An arginine on a loop of the chemotaxis protein CheW, from Clostridia, marks the site where this nanobody sits: a tyrosine, an aspartate and a serine from the binder's CDR2 all converge on it. The structures and binding effects described here are model predictions, and experiments might show otherwise.

The target sequence is: MLNQIVIFKLNDEEFCVDIMDVLEIIRMQTITKVPDVPSFVEGIINLRGTVIPIIDLKKRLKLKLTNYDDDTRIIIIKINEKSVGFIVDSVTEVLHVENGSIKEAPDIIAGIGKEYIESVVSYDDRLIINLDLEKILTENEKKEIEEM

The starting binder sequence is: EVQLVESGGRLVRTGGSLRLSCAASGYTYRAYSTGWFRQAPGKEREVVAAIYNFDGSTWYADSVKGRFTISRDNAKNTVYLQMNSLKPEDTAVYYCARGLILSDDGEVDDRLVYWGQGTQVTVSS

Backbone model:
Amino acid sequence: MLNQIVIFKLNDEEFCVDIMDVLEIIRMQTITKVPDVPSFVEGIINLRGTVIPIIDLKKRLKLKLTNYDDDTRIIIIKINEKSVGFIVDSVTEVLHVENGSIKEAPDIIAGIGKEYIESVVSYDDRLIINLDLEKILTENEKKEIEEM
Amino acid sequence: EVQLVESGGRLVRTGGSLRLSCAASGYTYRAYSTGWFRQAPGKEREVVAAIYNFDGSTWYADSVKGRFTISRDNAKNTVYLQMNSLKPEDTAVYYCARGLILSDDGEVDDRLVYWGQGTQVTVSS
Repeated sequence: MLNQIVIFKLNDEEFCVDIMDVLEIIRMQTITKVPDVPSFVEGIINLRGTVIPIIDLKKRLKLKLTNYDDDTRIIIIKINEKSVGFIVDSVTEVLHVENGSIKEAPDIIAGIGKEYIESVVSYDDRLIINLDLEKILTENEKKEIEEM
Repeated sequence: EVQLVESGGRLVRTGGSLRLSCAASGYTYRAYSTGWFRQAPGKEREVVAAIYNFDGSTWYADSVKGRFTISRDNAKNTVYLQMNSLKPEDTAVYYCARGLILSDDGEVDDRLVYWGQGTQVTVSS
């Protein structure tokens, strides 16, 4: 049940995730590139002693790439038993979601296929794309993350 | 709605000890880290200590390391700051904050952080 959402941006489009799926959001850190990581993994970070694989969400979704800046954030969620970080352009807001604001996603929105989208949230004339970050990875890719 | 209530601030002598409490109501427990901040008169607010939701790890500013201990009691939805060996330089209004982004440089996005109203700690010579 979607109650509170964290709003983030990719190329000026608004996306969100359920706040209950978020473990932590951090500022950019130096990402260590590691040989032999899967190609979809940007690298790793060391967050207070825990190694976390990092995925550039725009690269994964095949969106226009821009340089990282001071607004760039990493959203950390749990996928199976492993923490995974996703780079986003910014994290801007936490909103309460009211009944009736959640709508079925169209087949394609913002160049992103429906298989990655949980729903769309309509709020104050904004259309916010609710991503399912677990579905961003295939089952095989999830296994590759677990074996790192 | 999330509400944070600090308590425990008072006047103490140099070398004394004090425990601050930050009790939270509403739904934020599982998704938020907690930080203690302080602001002395005429100074910028600074982060003093943090306990992170992700792994329960703690962080301390160099000025308080070894003297202050942050801890949490999940059953009471409360975070504590135990302050020992207090110095006049520790005099400030102490605030607790809960948020998704808590940085060791004290930078926060106010839209992503809940703040308490503060509790005054005064350390006399």

Numbering runs sequentially along each chain and follows no antibody scheme. The arginine is target R48, and the site also takes in target strands around I25 and V94 and a helical turn at I19. Each mutant is compared with the parent sequence, meaning the best design up to that point.

Assuming the binder acquires Y32D, in CDR1, the complex is predicted to be about as stable as before. The tyrosine rests against target I19, whereas aspartate finds no lasting partner, and hydrogen bonds to target L23 and R27 disappear elsewhere. Binder Y29 takes up contact with I19, which may compensate. The parent sequence keeps Y32.

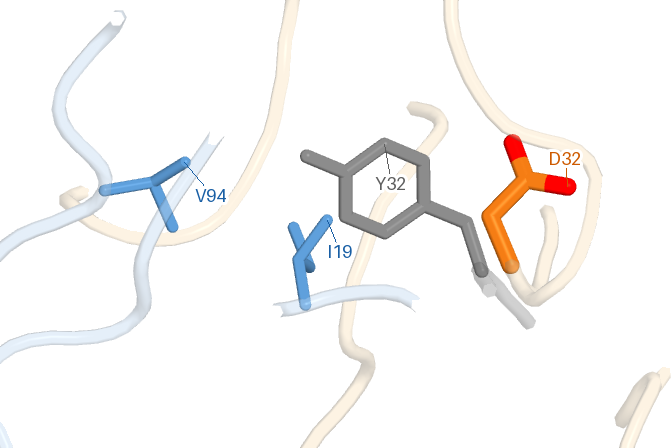
Y32D is shown near target I19 and V94, with the old side chain gray, the new one orange and target residues blue. Here and below, any dashes link polar atoms that lie close in one sampled model; some don't hold up in repeat predictions, and the text doesn't count them.

If Y114D is introduced into CDR3, binding is expected to stay about the same. The tyrosine only grazes target Q4, so little seems to be lost when aspartate gives up that contact. The mutation is not kept.

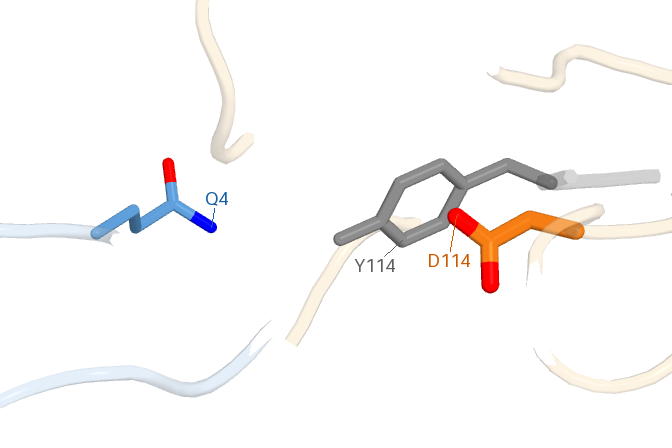
Y114D is shown with target Q4.

With L112K, in CDR3, the binder's modelled hold on the target loosens. Leucine lies against target strand residues V91 and E93, but the lysine mutant cannot be placed reliably, so its contacts are unknown. A charge may be poorly tolerated beside the valine, even with a glutamate nearby. L112 stays.

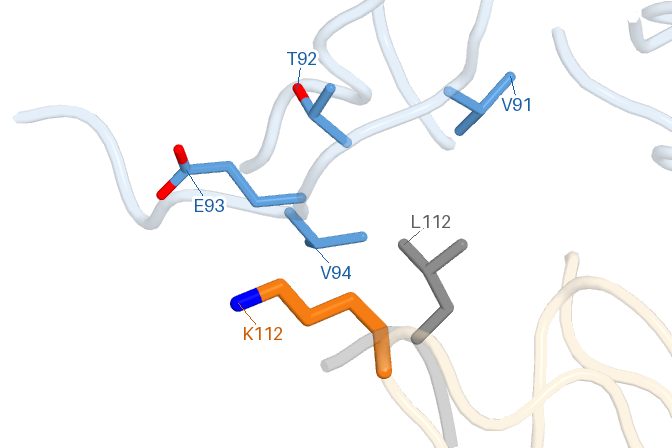
L112K is shown with target V91, T92, E93 and V94.

With F54E in place in CDR2, predicted binding falls. The phenylalanine nestles among target L23, E24, L47, T50, I52, I76 and S83. No dependable arrangement emerges for the mutant, but a carboxylate probably suits neither this largely nonpolar pocket nor the like charge of target E24. F54 is retained.

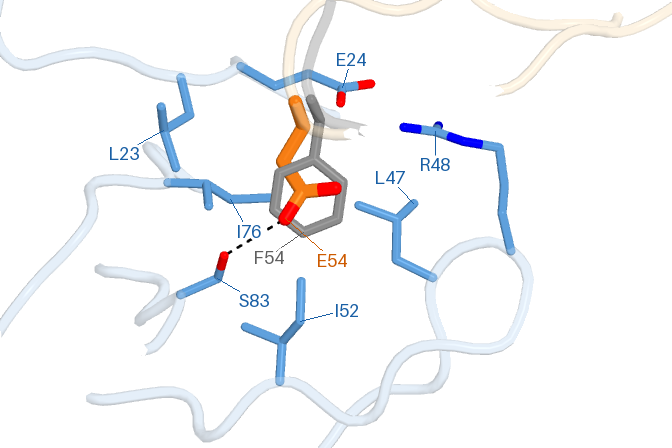
F54E is shown among target L23, E24, L47, R48, I52, I76 and S83.

Under Y32R, the computed affinity hardly moves. Arginine trades the ring's packing against target I19 for hydrogen bonds to the backbone of target I19 and V22, while binder R111 gains a backbone hydrogen bond with target V94. The exchange appears roughly even, and the parent sequence is unchanged.

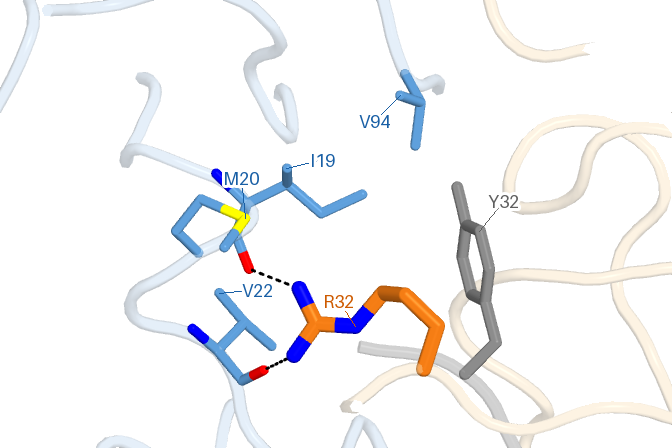
Y32R is shown with target I19, M20, V22 and V94.

Assuming the binder acquires Y114W, the modelled complex is about as stable as before. The larger ring loses the faint contact with target Q4, while binder Y29 picks up target M20. Since aspartate is also tolerated, position 114 seems peripheral, and the tyrosine stays.

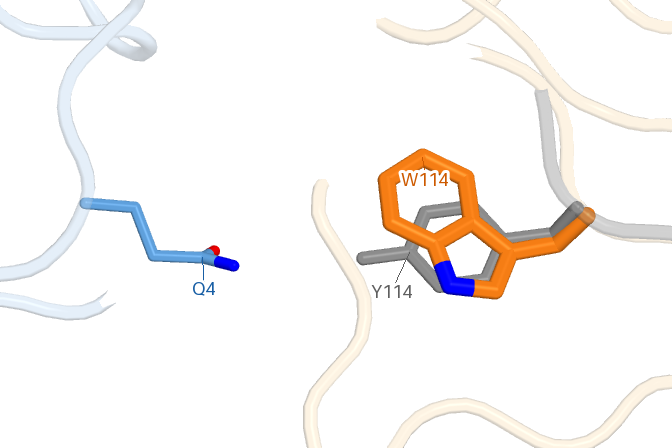
Y114W is shown with target Q4.

If L100M is introduced into CDR3, predicted binding remains much the same. Methionine preserves leucine's contacts with target I19 and I25, including the backbone hydrogen bond to I25, and exchanges target V6 for V22. Binder S103 loses its hydrogen bond to target R27. One nonpolar chain apparently substitutes for the other, and L100 is kept.

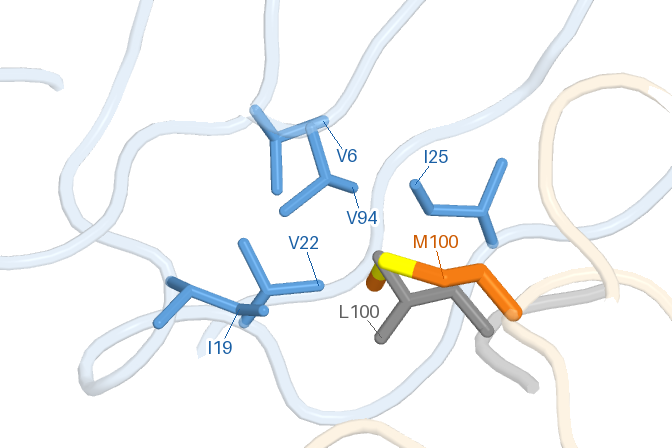
L100M is shown with target V6, I19, V22, I25 and V94.

With N53A, in CDR2, the binder's hold is predicted to tighten. Asparagine hydrogen-bonds to the backbone of target L23, whereas alanine merely brushes L23 and E24. However, the backbone of binder F54 now hydrogen-bonds to target E24, and binder Y29 and A31 reach target I19 and V22, respectively. The smaller side chain may let both loops settle more closely. N53A enters the parent sequence.

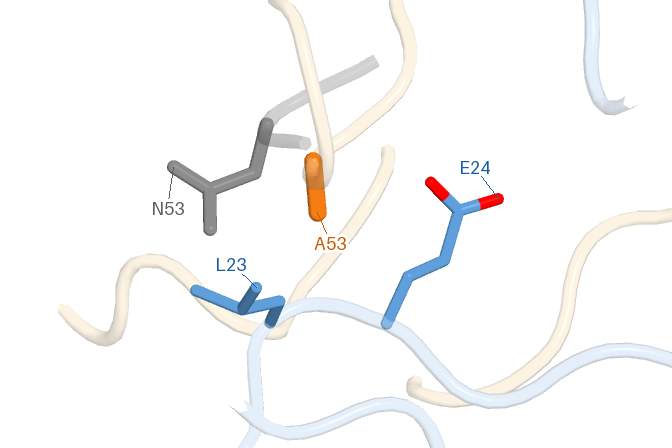
N53A is shown with target L23 and E24.

With A53G in place, computed binding falls. The light contact with target L23 and E24 vanishes, and binder F54 loses its hydrogen bond to target E24 and its contact with target I76. Gains by binder L100 at target I19, V22 and I25 apparently do not compensate. Glycine may leave CDR2 too flexible, and A53 stays.

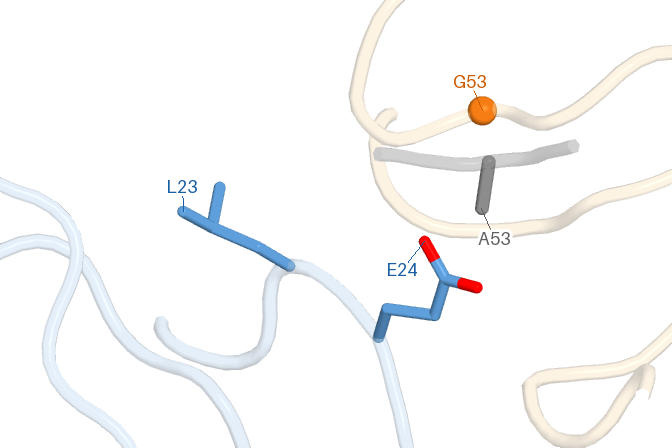
A53G is shown with target L23 and E24.

Under D104N, in CDR3, the predicted affinity moves downward. Neither residue touches the target consistently, so contacts do not explain the loss. The negative charge might support the loop's shape or complement the arginines of the target surface. D104 is retained.

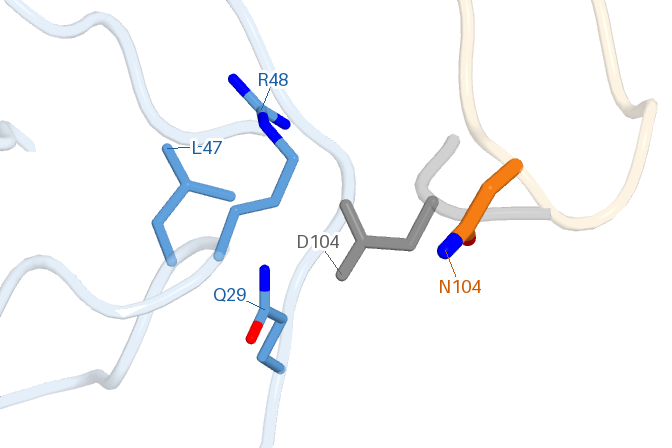
D104N is shown with target Q29, L47 and R48.

Assuming the binder acquires D104I, the complex is expected to be far less stable. Position 104 again has no persistent partner, while binder A31 leaves target V22 and binder Y27 meets target Q4. Isoleucine removes polarity as well as charge and branches near the backbone, which could explain why it costs more than asparagine. The mutation is dropped.

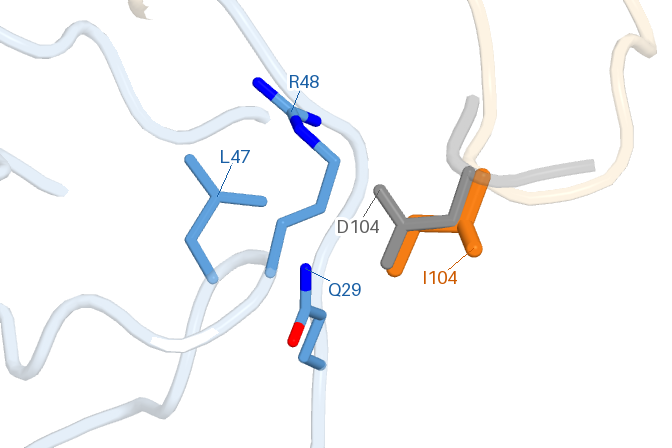
D104I is shown with target Q29, L47 and R48.

If L102I is introduced into CDR3, binding is predicted to improve. Neither isomer makes a lasting contact with the target, so the interface offers no direct explanation. The branching of isoleucine may favor a useful loop conformation at this position. L102I joins N53A in the parent sequence.

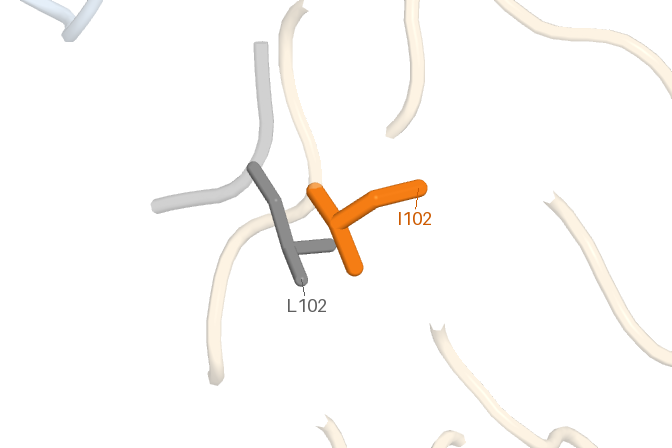
L102I is shown with no target residue close enough to be drawn.

With Y32F, the modelled hold on the target tightens. The ring moves from target I19 to target I25 and V94. Binder R30 replaces Y29 against target I19 and M20, and binder A31 gains a backbone hydrogen bond with target I25. Without its hydroxyl, the ring plausibly fits a nonpolar patch that the charged replacements, tried in an earlier parent sequence, do not exploit. Y32F is carried forward.

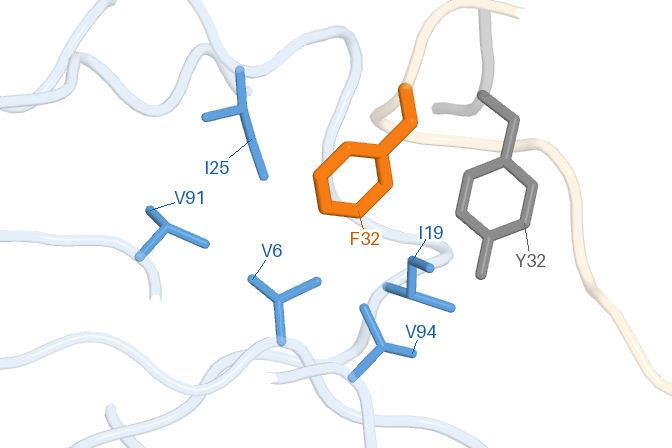
Y32F is shown with target V6, I19, I25, V91 and V94.

With A31P in place in CDR1, predicted binding falls. Proline retains alanine's contacts with target I19, V22 and I25, including the backbone hydrogen bond, and adds target E24. However, binder R30 parts from target I19 and binder Y52 from target E24, suggesting that the rigid ring disturbs its surroundings. A31 stays.

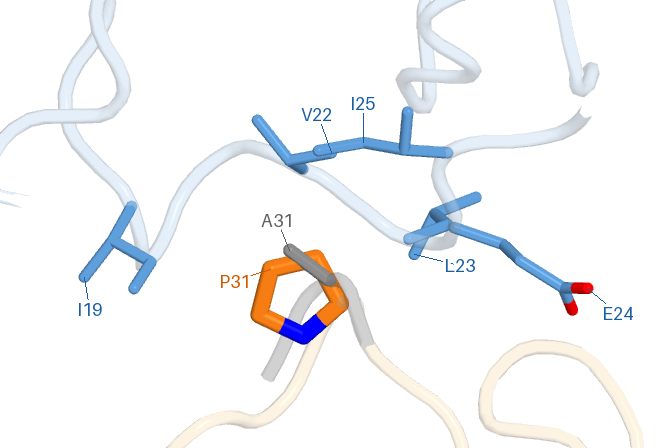
A31P is shown with target I19, V22, L23, E24 and I25.

Under A31W, the computed affinity moves sharply downward. Tryptophan reaches only target I19, giving up alanine's packing against target V22 and I25 and the backbone hydrogen bond with I25. Its bulk probably holds CDR1 away from the target strand. The parent sequence is unchanged.

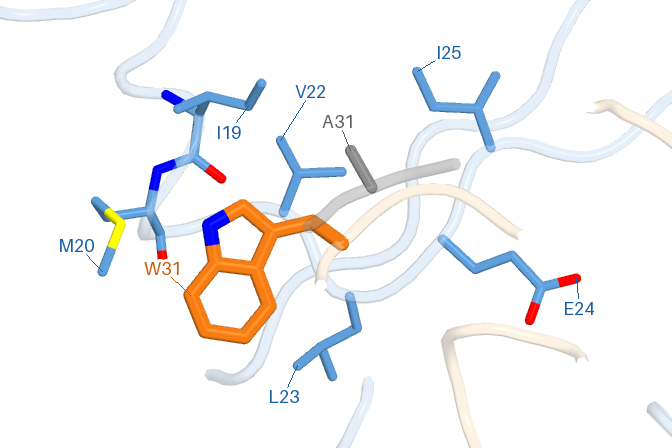
A31W is shown with target I19, M20, V22, L23, E24 and I25.

Assuming the binder acquires A53G, now alongside Y32F/L102I, the complex is predicted to be far less stable. Alanine here sits against target E24, while glycine only skims L23 and E24. This modest change in contact does not by itself explain so large a loss, though added flexibility would fit both glycine results. A53 is kept.

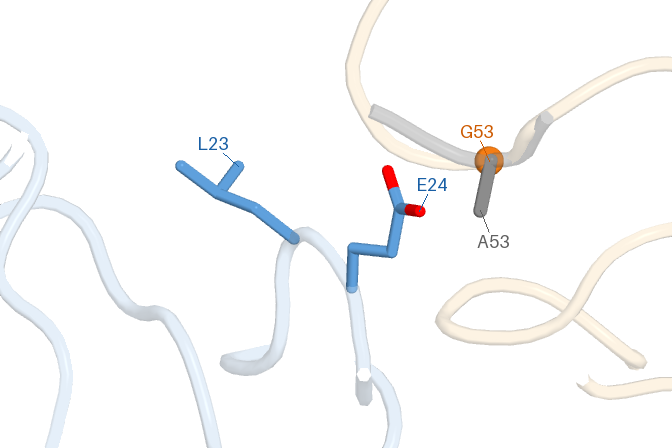
A53G is shown beside target L23 and E24.

If L112W is introduced, binding is expected to weaken greatly. Leucine contacts target V91 and T92, whereas tryptophan leaves V91 and spreads over T92, E93 and V94. Although binder F54 and I101 gain contacts, binder A31 loses its backbone hydrogen bond with target I25 and binder R30 loses target I19. The large ring may displace CDR1, and L112 stays.

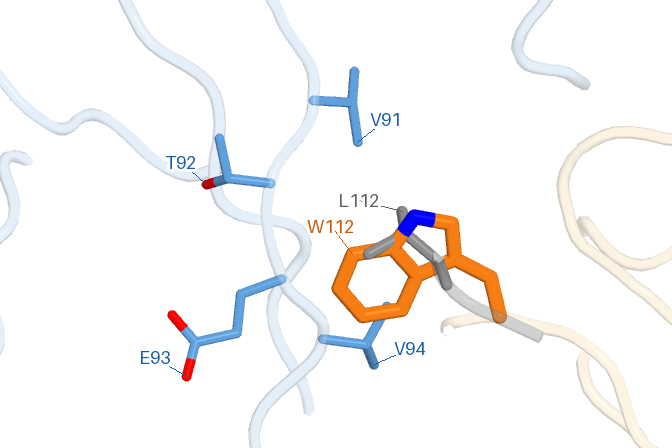
L112W is shown with target V91, T92, E93 and V94.

The best design overall carries Y32F/N53A/L102I and is predicted to bind far better than the starting binder.

Its sequence is: EVQLVESGGRLVRTGGSLRLSCAASGYTYRAFSTGWFRQAPGKEREVVAAIYAFDGSTWYADSVKGRFTISRDNAKNTVYLQMNSLKPEDTAVYYCARGLIISDDGEVDDRLVYWGQGTQVTVSS

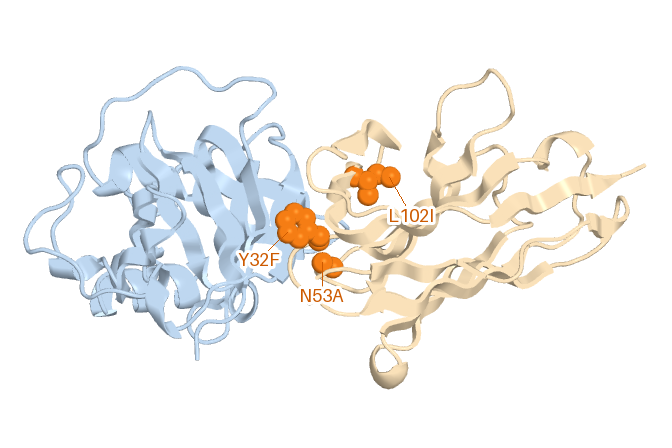
The whole final complex is shown with the target pale blue, the binder pale orange and the side chains that differ from the start as orange spheres.

The predictions favor a binder that fits closely along the target stretch from I19 to I25 and covers the nonpolar surfaces on either side. In CDR2, this means phenylalanine at 54 among target L23, L47 and I76, with alanine at 53 in preference to asparagine or glycine. In CDR1, it means alanine at 31, whose backbone pairs with target I25, and phenylalanine at 32 against target I25 and V94. In CDR3, leucine at 112 suits target V91 and T92, while isoleucine at 102 and aspartate at 104 are preferred despite having no steady partner.

Polar contacts complete the modelled interface, although no mutant tests them directly. Binder D55, E107 and D109 form salt bridges with target R48, R27 and R73, respectively, binder Y52 and S57 also engage R48, and binder T28 and R30 hydrogen-bond to target Q4 and to the target backbone at M20 and V22. Binder positions 100 and 114 tolerate the replacements tried. The predictions disfavor glutamate at 54, lysine or tryptophan at 112, proline or tryptophan at 31, glycine at 53 and loss of the aspartate at 104.